# Nanobody variants against L-ectoine synthase

The target is L-ectoine synthase from Gammaproteobacteria, shown here as a sequence that may be one domain of the protein.

Target: MTLLLLSAAISAAPINLEQMVAPSDLDNIKVVPLTSNQDASQFLIYVKKSVPLHIHKEHSEMVYIVDGEGQMQLGDKTFTIKKGDFVKIDENTPHGVKVTSSQPLKVLSTQTPEYFGKDKHRVDNHE

Starting nanobody, the first parent: EVQLVESGGGLVQAGGSLRLSCAASGSIDSDDNIGWYRQAPGKQRVVVASIIGGVIPKYSNSVKGRFTISRDNAKNTVYLQMNSLKPEDTAVYYCWLDTLDPDSYWGQGTQVTVSS

Co-folded model of the target and the binder:
Amino acid sequence: MTLLLLSAAISAAPINLEQMVAPSDLDNIKVVPLTSNQDASQFLIYVKKSVPLHIHKEHSEMVYIVDGEGQMQLGDKTFTIKKGDFVKIDENTPHGVKVTSSQPLKVLSTQTPEYFGKDKHRVDNHE
Amino acid sequence: EVQLVESGGGLVQAGGSLRLSCAASGSIDSDDNIGWYRQAPGKQRVVVASIIGGVIPKYSNSVKGRFTISRDNAKNTVYLQMNSLKPEDTAVYYCWLDTLDPDSYWGQGTQVTVSS
């Protein structure tokens, strides 16, 4: 007897990002993949403490702040980001964030083109 | 610091299969991005497959349906099961890891040769 397992594809029902919750054991960064194709990859990212300064050499990134607050460095500028903010991060632009809210920063990140997981490059020196 | 050691390469006839392994030493996070690139003679390294955020496998179009990436967190090892191999799959295969502190690591590479 052969058991056929039918997977039910979840079609285009909406996902409410505001109602998604961070893992209870979040240490600093959790990346939740949402969608990905050759044109773009989208992730929901939780940050509890910080994201170190880095660049993307082959991707631009667009970030929407779903929840939380932080101090963001983008190129030479530093500014507050908070719920409702949208930030575009061009290729080779240093960026990082320090979280200032008690809850984690929750961010919708869009990378273009498709992101295979290998385009984060640290820009600070350490000794 | 992380060191990556690939194994499982070799010579195989077209249509055959190989399984590559990449053992990681050192402290890695299960959410780090890990995967495989390959470099054919005279060409640049190109992506083959990856696991993003510890959970989502991604494949280049040239290998979709033939290759499967998997990870055993208890052994700190990632695998690439390569089926239905073609001569154009001949390359040095490199394991790679990008950590949360955006450091990047590469293995030494393992040769895969597919004879026609």

Every structure and every outcome below is a computed prediction; none of the binding has been measured in a laboratory. Residues are numbered sequentially along each chain as shown.

## 1. Gly53 to Ala

The edit is Gly53 to Ala, in CDR2 of the binder. With no side chain, Gly53 makes only marginal contact with the target's Val31.

The variant is a better predicted binder than the starting design and becomes the parent. Ala53 now sits against the target's Val31 and Pro33. The likely reason is simple: the added methyl group gives this nonpolar patch something to touch, where glycine offers almost nothing.

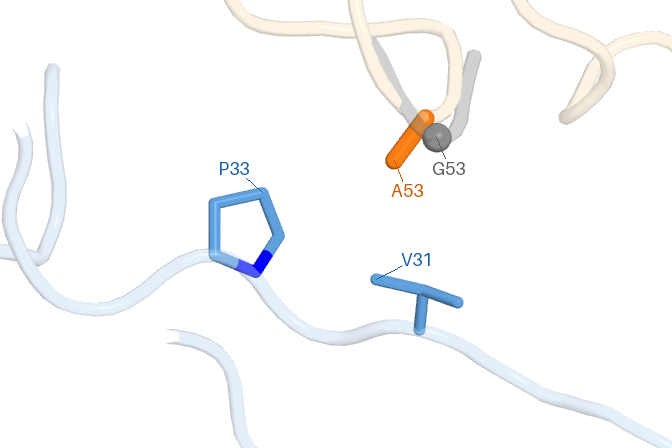
Close-up of Gly53 to Ala beside the target's Val31 and Pro33, with the old side chain in gray, the new one in orange and the target's residues in blue. Throughout, dashed lines are the polar contacts of just the one model drawn; the discussion ignores those that don't recur across predictions.

## 2. Ser50 to His

The edit is Ser50 to His, also in CDR2. In the parent, the side chain of Ser50 hydrogen-bonds to the backbone of the target's Phe116.

Predicted affinity is far lower, and the parent stays as it was. The model does not settle on a reliable placement for this variant, so no new contacts can be read from it. Histidine is much larger than serine, and a probable explanation is that the space beside Phe116 suits only a small side chain.

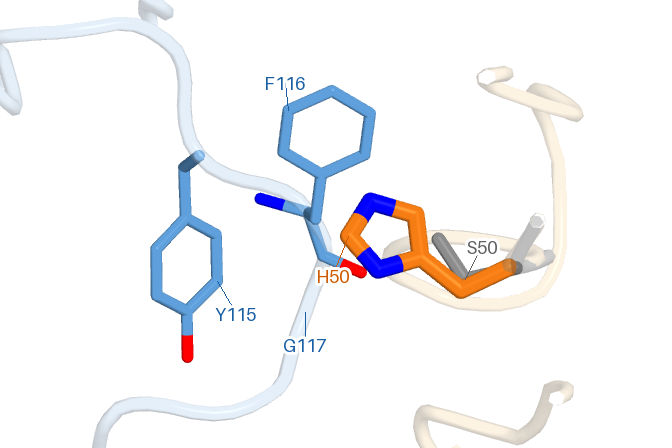
Close-up of Ser50 to His, with the variant laid onto the earlier design's pose, near the target's Tyr115, Phe116 and Gly117.

## 3. Ile56 to Leu and Asp101 to Glu

This variant carries two edits. Ile56 to Leu is in CDR2, where Ile56 rests against the target's Pro33. Asp101 to Glu is in CDR3, where the backbone of Asp101 hydrogen-bonds to the target's Arg122.

Together, the edits are expected to enhance affinity by a large margin, and both are carried into the new parent. Leu56 still touches Pro33. Glu101 loses the backbone hydrogen bond and only grazes the target's Asn28, Ile29, Pro52 and Arg122, while the backbone of the neighboring Pro102 picks up a hydrogen bond to Arg122. The contacts do not explain so large a gain, and this variant alone cannot say which edit brings it.

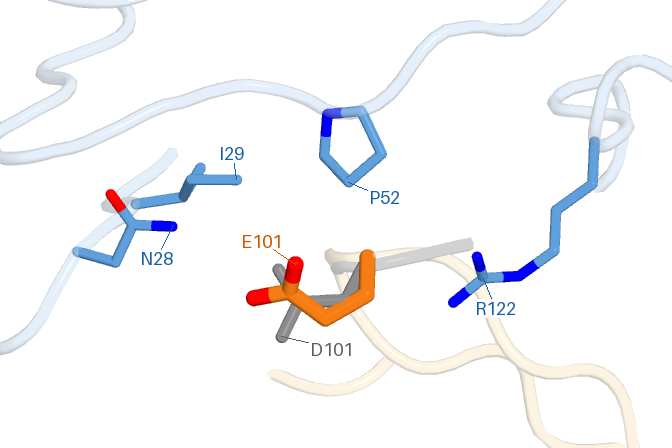
Close-up of Asp101 to Glu near the target's Asn28, Ile29, Pro52 and Arg122.

## 4. Glu101 to Asp

The edit is Glu101 to Asp, which restores the original CDR3 residue while Leu56 stays in place. Glu101 has only light contact with the target's Asn28, Ile29, Pro52 and Arg122.

The swap is predicted to be harmless, with affinity about level with the parent's, and the parent keeps Glu101. Asp101 recovers its backbone hydrogen bond to Arg122, yet this brings no clear benefit. Both residues are acidic, which fits the small effect. The result also suggests that most of the gain in the previous variant comes from Leu56, since it survives without Glu101.

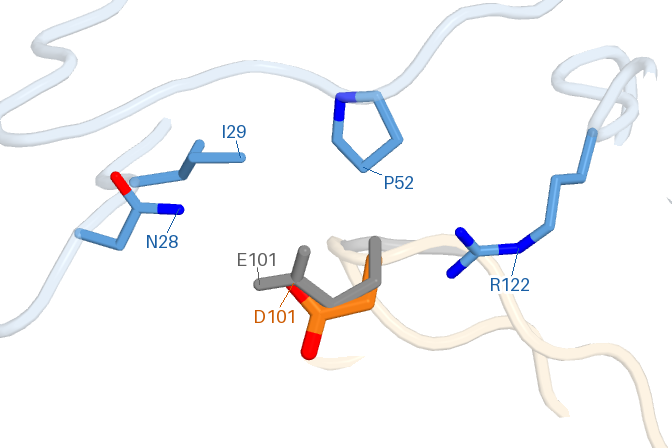
Close-up of Glu101 to Asp near the target's Asn28, Ile29, Pro52 and Arg122.

## 5. Pro102 to Val

The edit is Pro102 to Val, in CDR3. Pro102 lies against the target's Lys120, and its backbone hydrogen-bonds to Arg122.

This variant is expected to be a stronger binder, and Val102 enters the parent. Its side chain meets the target's Pro52, His54, Lys120 and Arg122, a wider set than proline reaches. The backbone hydrogen bond to Arg122 now comes from Glu101 instead. The improvement probably reflects the broader nonpolar contact that valine makes, particularly with Pro52.

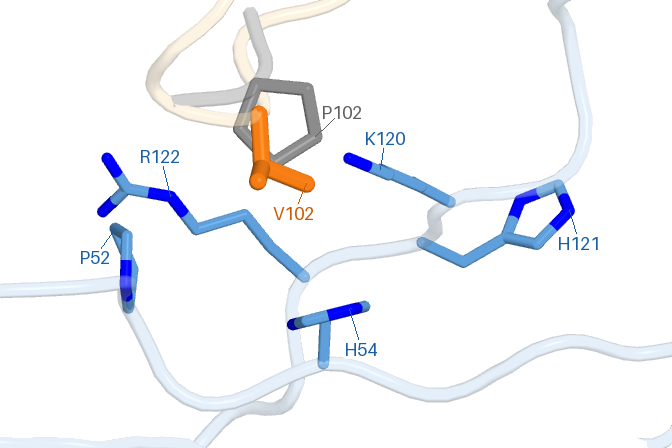
Close-up of Pro102 to Val near the target's Pro52, His54, Lys120, His121 and Arg122.

## 6. Asp98 to Arg

The edit is Asp98 to Arg, in CDR3. Asp98 forms a salt bridge with the target's Lys118.

The edit is predicted to be very harmful, and the parent is unchanged. The variant has no dependable modelled pose, so its contacts remain unknown. Charge offers a plain reason: arginine puts a positive group where a negative one had paired with Lys118, and the target's Lys120 and Arg122 are also part of this site. Repulsion would replace attraction.

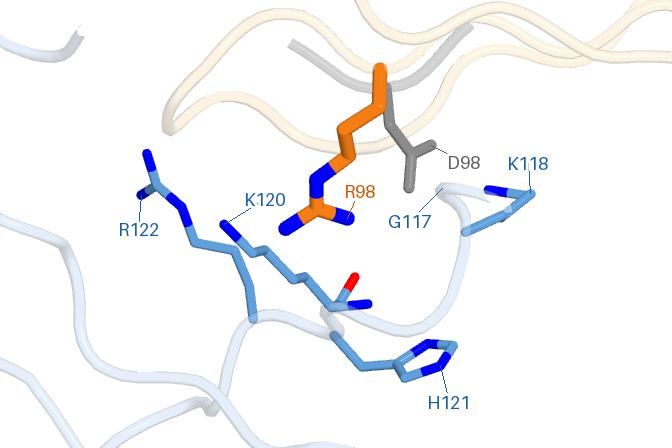
Close-up of Asp98 to Arg, with the variant laid onto the earlier design's pose, near the target's Gly117, Lys118, Lys120, His121 and Arg122.

## 7. Glu101 to Leu

The edit is Glu101 to Leu, in CDR3. In the current parent, Glu101 contributes a hydrogen bond from its backbone to the target's Arg122.

Predicted affinity hardly moves, so the parent retains Glu101. Leu101 keeps the backbone hydrogen bond and adds nonpolar contact with the target's Pro52. Because that bond does not depend on the side chain, it is reasonable that exchanging an acidic residue for a greasy one matters little here.

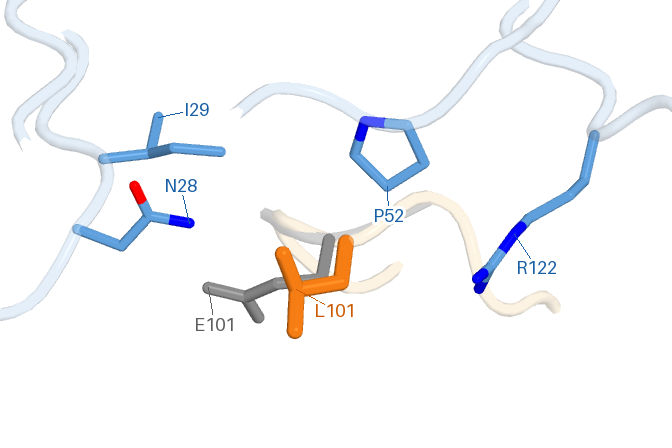
Close-up of Glu101 to Leu near the target's Asn28, Ile29, Pro52 and Arg122.

## 8. Ile52 to Phe and Ser104 to Asp

Two edits come together. Ile52 to Phe is in CDR2, where Ile52 nestles among the target's Phe43, Tyr115, Phe116 and Gly117. Ser104 to Asp is in CDR3, where Ser104 hydrogen-bonds to the target's Lys118.

The pair makes a far poorer predicted binder, and neither edit is kept. Phe52 reaches the target's Val31 and Pro33 as well as Phe43, Tyr115 and Gly117, but it loses Phe116. Asp104 forms a salt bridge with Lys118, and the binder's Asp98 gains one with Lys120. New charge pairs thus fail to rescue the variant. The larger phenylalanine may fit poorly, though this pairing cannot assign the blame.

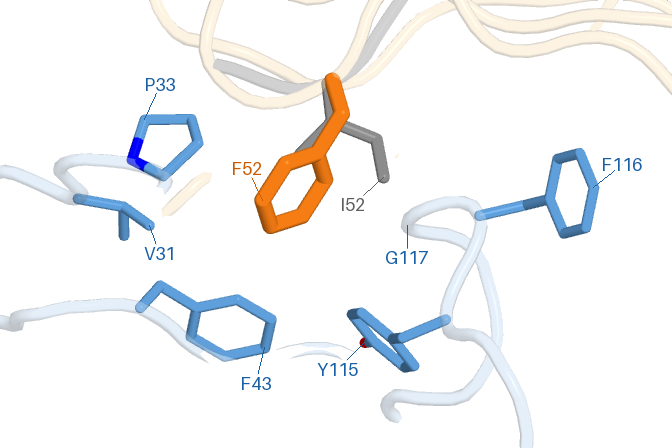
Close-up of Ile52 to Phe near the target's Val31, Pro33, Phe43, Tyr115, Phe116 and Gly117.

## 9. Ala53 to Tyr

The edit is Ala53 to Tyr, in CDR2, at the position first changed from glycine. Ala53 touches the target's Val31 and Pro33.

The variant is predicted to bind about as well as the parent, which keeps Ala53. Tyr53 holds on to Val31 and Pro33 and extends to the target's Phe43 and Tyr115. Meanwhile, the binder's Ile52 gives up its contact with Tyr115. The new aromatic contact may simply be offset by that loss, leaving no net advantage.

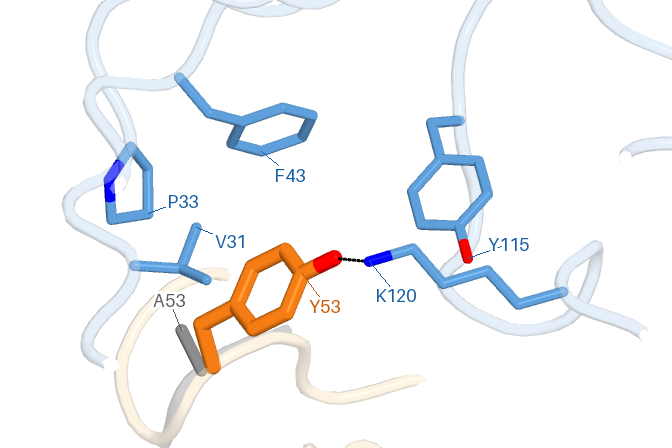
Close-up of Ala53 to Tyr near the target's Val31, Pro33, Phe43, Tyr115 and Lys120.

## 10. Val55 to Leu and Asp98 to Arg

This variant joins Val55 to Leu, in CDR2, with Asp98 to Arg, in CDR3. Val55 lies against the target's Pro33, and Asp98 holds its salt bridge with Lys118.

Together, they are expected to reduce affinity severely, and the parent stands. Again the model offers no trustworthy placement. The reversed charge at position 98 is already predicted to be very harmful by itself, which is enough to account for this result. Whether Leu55 helps or hurts cannot be told.

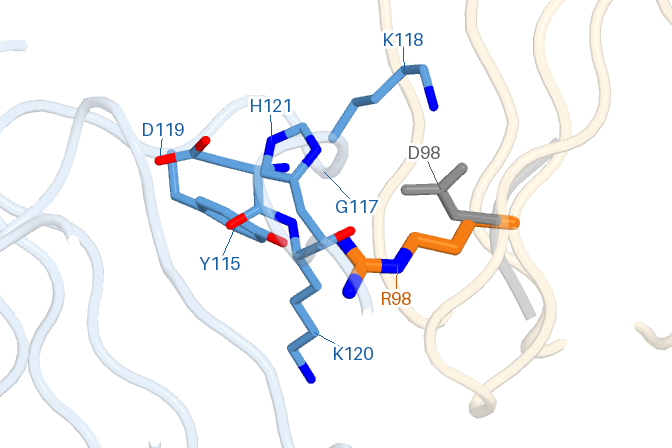
Close-up of Asp98 to Arg, with the variant laid onto the earlier design's pose, near the target's Tyr115, Gly117, Lys118, Asp119, Lys120 and His121.

## 11. Asn33 to Val and Ser104 to Gly

The edits are Asn33 to Val, in CDR1, and Ser104 to Gly, in CDR3. The side chain of Asn33 hydrogen-bonds to the backbone of the target's Gly117 and also lies against that residue. Ser104 hydrogen-bonds to Lys118.

The variant is predicted to be a much weaker binder, and both edits are dropped. Its pose is too uncertain to yield contacts. Valine cannot supply the side-chain hydrogen bond that asparagine makes, and glycine lacks serine's hydroxyl, so the loss of polar contacts is a sensible suspect. How the harm divides between the two positions is unresolved.

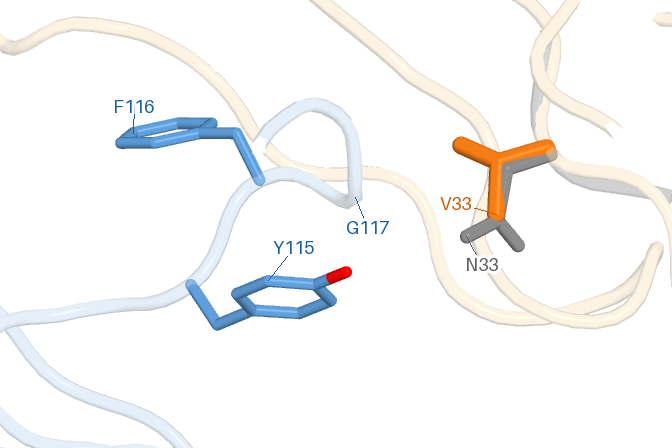
Close-up of Asn33 to Val near the target's Tyr115, Phe116 and Gly117.

## 12. Ala53 to Val

The edit is Ala53 to Val, in CDR2. Ala53 sits against the target's Val31 and Pro33.

Predicted affinity is far lower, and Ala53 remains in the parent. Val53 touches the same two target residues, but the binder's Leu56 loses its contact with Pro33. That disturbance may contribute. Size alone is not the answer, because the larger tyrosine is tolerated at this position, and the contacts do not fully explain the drop.

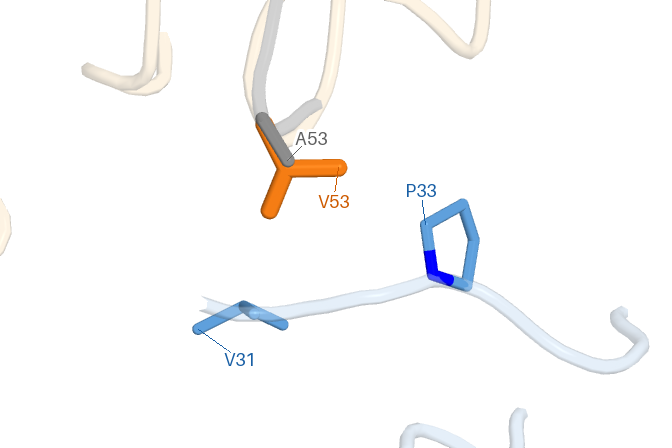
Close-up of Ala53 to Val near the target's Val31 and Pro33.

## 13. Ile52 to Val and Asp103 to Tyr

Two edits are made here. Ile52 to Val is in CDR2, where Ile52 contacts the target's Phe43, Tyr115, Phe116 and Gly117. Asp103 to Tyr is in CDR3, where Asp103 forms a salt bridge with Arg122.

The combination is predicted to be harmless overall, neither better nor worse to any clear degree, so the parent is retained. Val52 keeps Phe43 and Phe116 but gives up Tyr115 and Gly117. Tyr103 replaces the salt bridge with a hydrogen bond to Arg122 and lies against it. Tyrosine may therefore stand in for aspartate, although one edit could be masking the effect of the other.

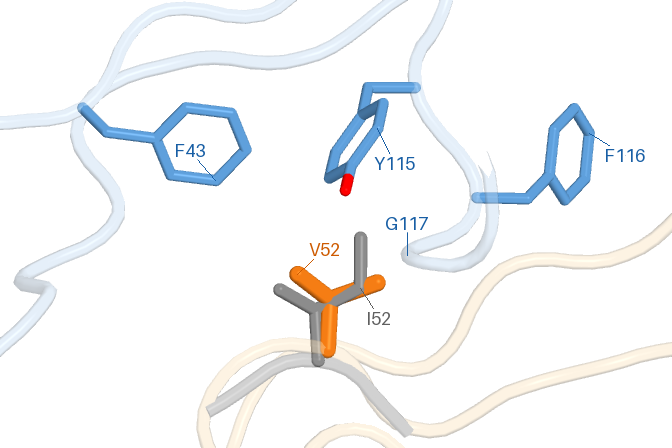
Close-up of Ile52 to Val near the target's Phe43, Tyr115, Phe116 and Gly117.

## 14. Ser50 to Asp and Leu56 to Lys

Both edits lie in CDR2: Ser50 to Asp and Leu56 to Lys. The side chain of Ser50 hydrogen-bonds to the backbone of the target's Phe116, and Leu56 rests on Pro33.

This is a far poorer predicted binder, and the parent does not change. No reliable pose emerges. Each edit brings a charge to a place where the parent has a neutral side chain, and lysine is a poor match for nonpolar Pro33. Either edit could be responsible, or both.

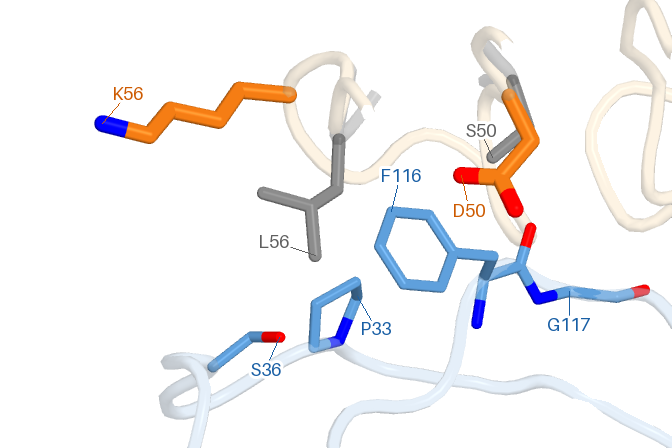
Close-up of Ser50 to Asp and Leu56 to Lys, with the variant laid onto the earlier design's pose, near the target's Pro33, Ser36, Phe116 and Gly117.

## 15. Val55 to Tyr

The edit is Val55 to Tyr, in CDR2. Val55 makes nonpolar contact with the target's Pro33.

The edit is expected to reduce affinity, a plain loss but not among the most severe, and Val55 stays. Tyr55 still touches Pro33, so the listed contacts do not show what goes wrong. Tyrosine's greater bulk may be harder to accommodate here.

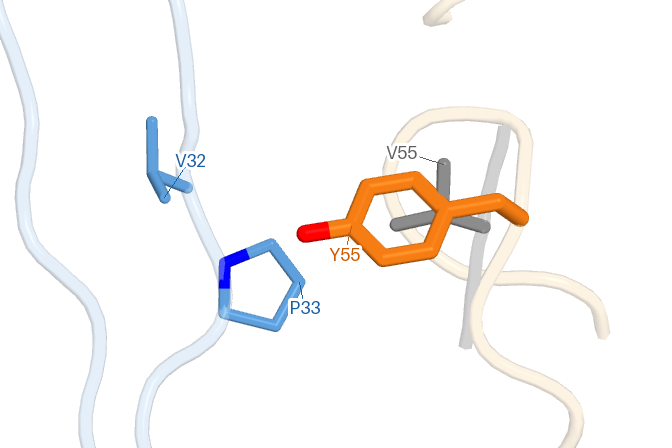
Close-up of Val55 to Tyr near the target's Val32 and Pro33.

## 16. Ile52 to Phe

The edit is Ile52 to Phe, in CDR2, now without any change at Ser104. Ile52 contacts the target's Phe43, Tyr115, Phe116 and Gly117.

By itself, the edit is predicted to be very harmful, and the parent keeps Ile52. Phe52 again gains Val31 and Pro33 while losing Phe116. More neighbors do not mean a better fit: the aromatic ring is probably too large for this spot. The earlier pairing with Asp104 therefore needs no second culprit, and the effect of Asp104 itself stays open.

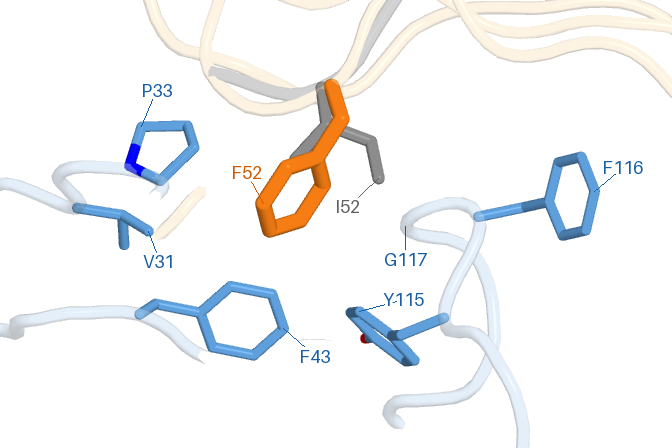
Close-up of Ile52 to Phe near the target's Val31, Pro33, Phe43, Tyr115, Phe116 and Gly117.

## The final design

The best predicted binder is the parent reached with Pro102 to Val. It differs from the starting nanobody by Gly53 to Ala, Ile56 to Leu, Asp101 to Glu and Pro102 to Val, and its predicted affinity is far higher than the start's.

Final nanobody: EVQLVESGGGLVQAGGSLRLSCAASGSIDSDDNIGWYRQAPGKQRVVVASIIAGVLPKYSNSVKGRFTISRDNAKNTVYLQMNSLKPEDTAVYYCWLDTLEVDSYWGQGTQVTVSS

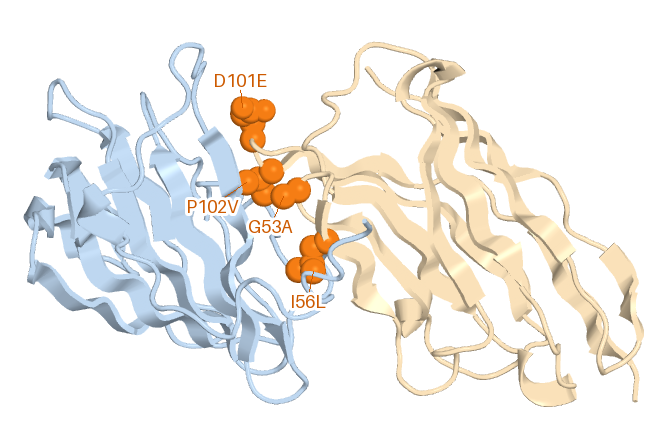
The whole final complex, with the target in pale blue, the binder in pale orange and the side chains that differ from the start as orange spheres.

## What this target wants from a binder

The predictions favor a compact, nonpolar CDR2 against the target's Val31, Pro33, Phe43 and Phe116. Position 52 wants isoleucine; valine appears tolerable, though it was seen only alongside another edit, and phenylalanine is best avoided. Position 53 favors alanine over glycine and accepts tyrosine, but not valine. Position 55 favors valine over tyrosine. At position 56, leucine is the likely source of a large gain, and lysine is a doubtful choice.

Polar contacts matter just as much. Position 50 favors small, neutral serine, which reaches the backbone of Phe116; histidine is predicted to be very harmful, and aspartate is suspect. Asn33 probably earns its place through Gly117, though its replacement was never tried alone.

CDR3 faces the target's basic stretch, Lys118, Lys120 and Arg122. Position 98 needs a negative charge, and arginine there should be avoided. Position 102 favors valine over proline. Position 101 is forgiving, since aspartate, glutamate and leucine come out about equal. Position 103 may accept either aspartate or tyrosine, while the role of Ser104 remains unclear.

Some apparent anchors were never varied: Asp31 pairs with the target's Lys30, Lys58 with Glu114, and Trp96 lies against Gly117 and Lys118. Their contacts argue for keeping them, but no variant tests that.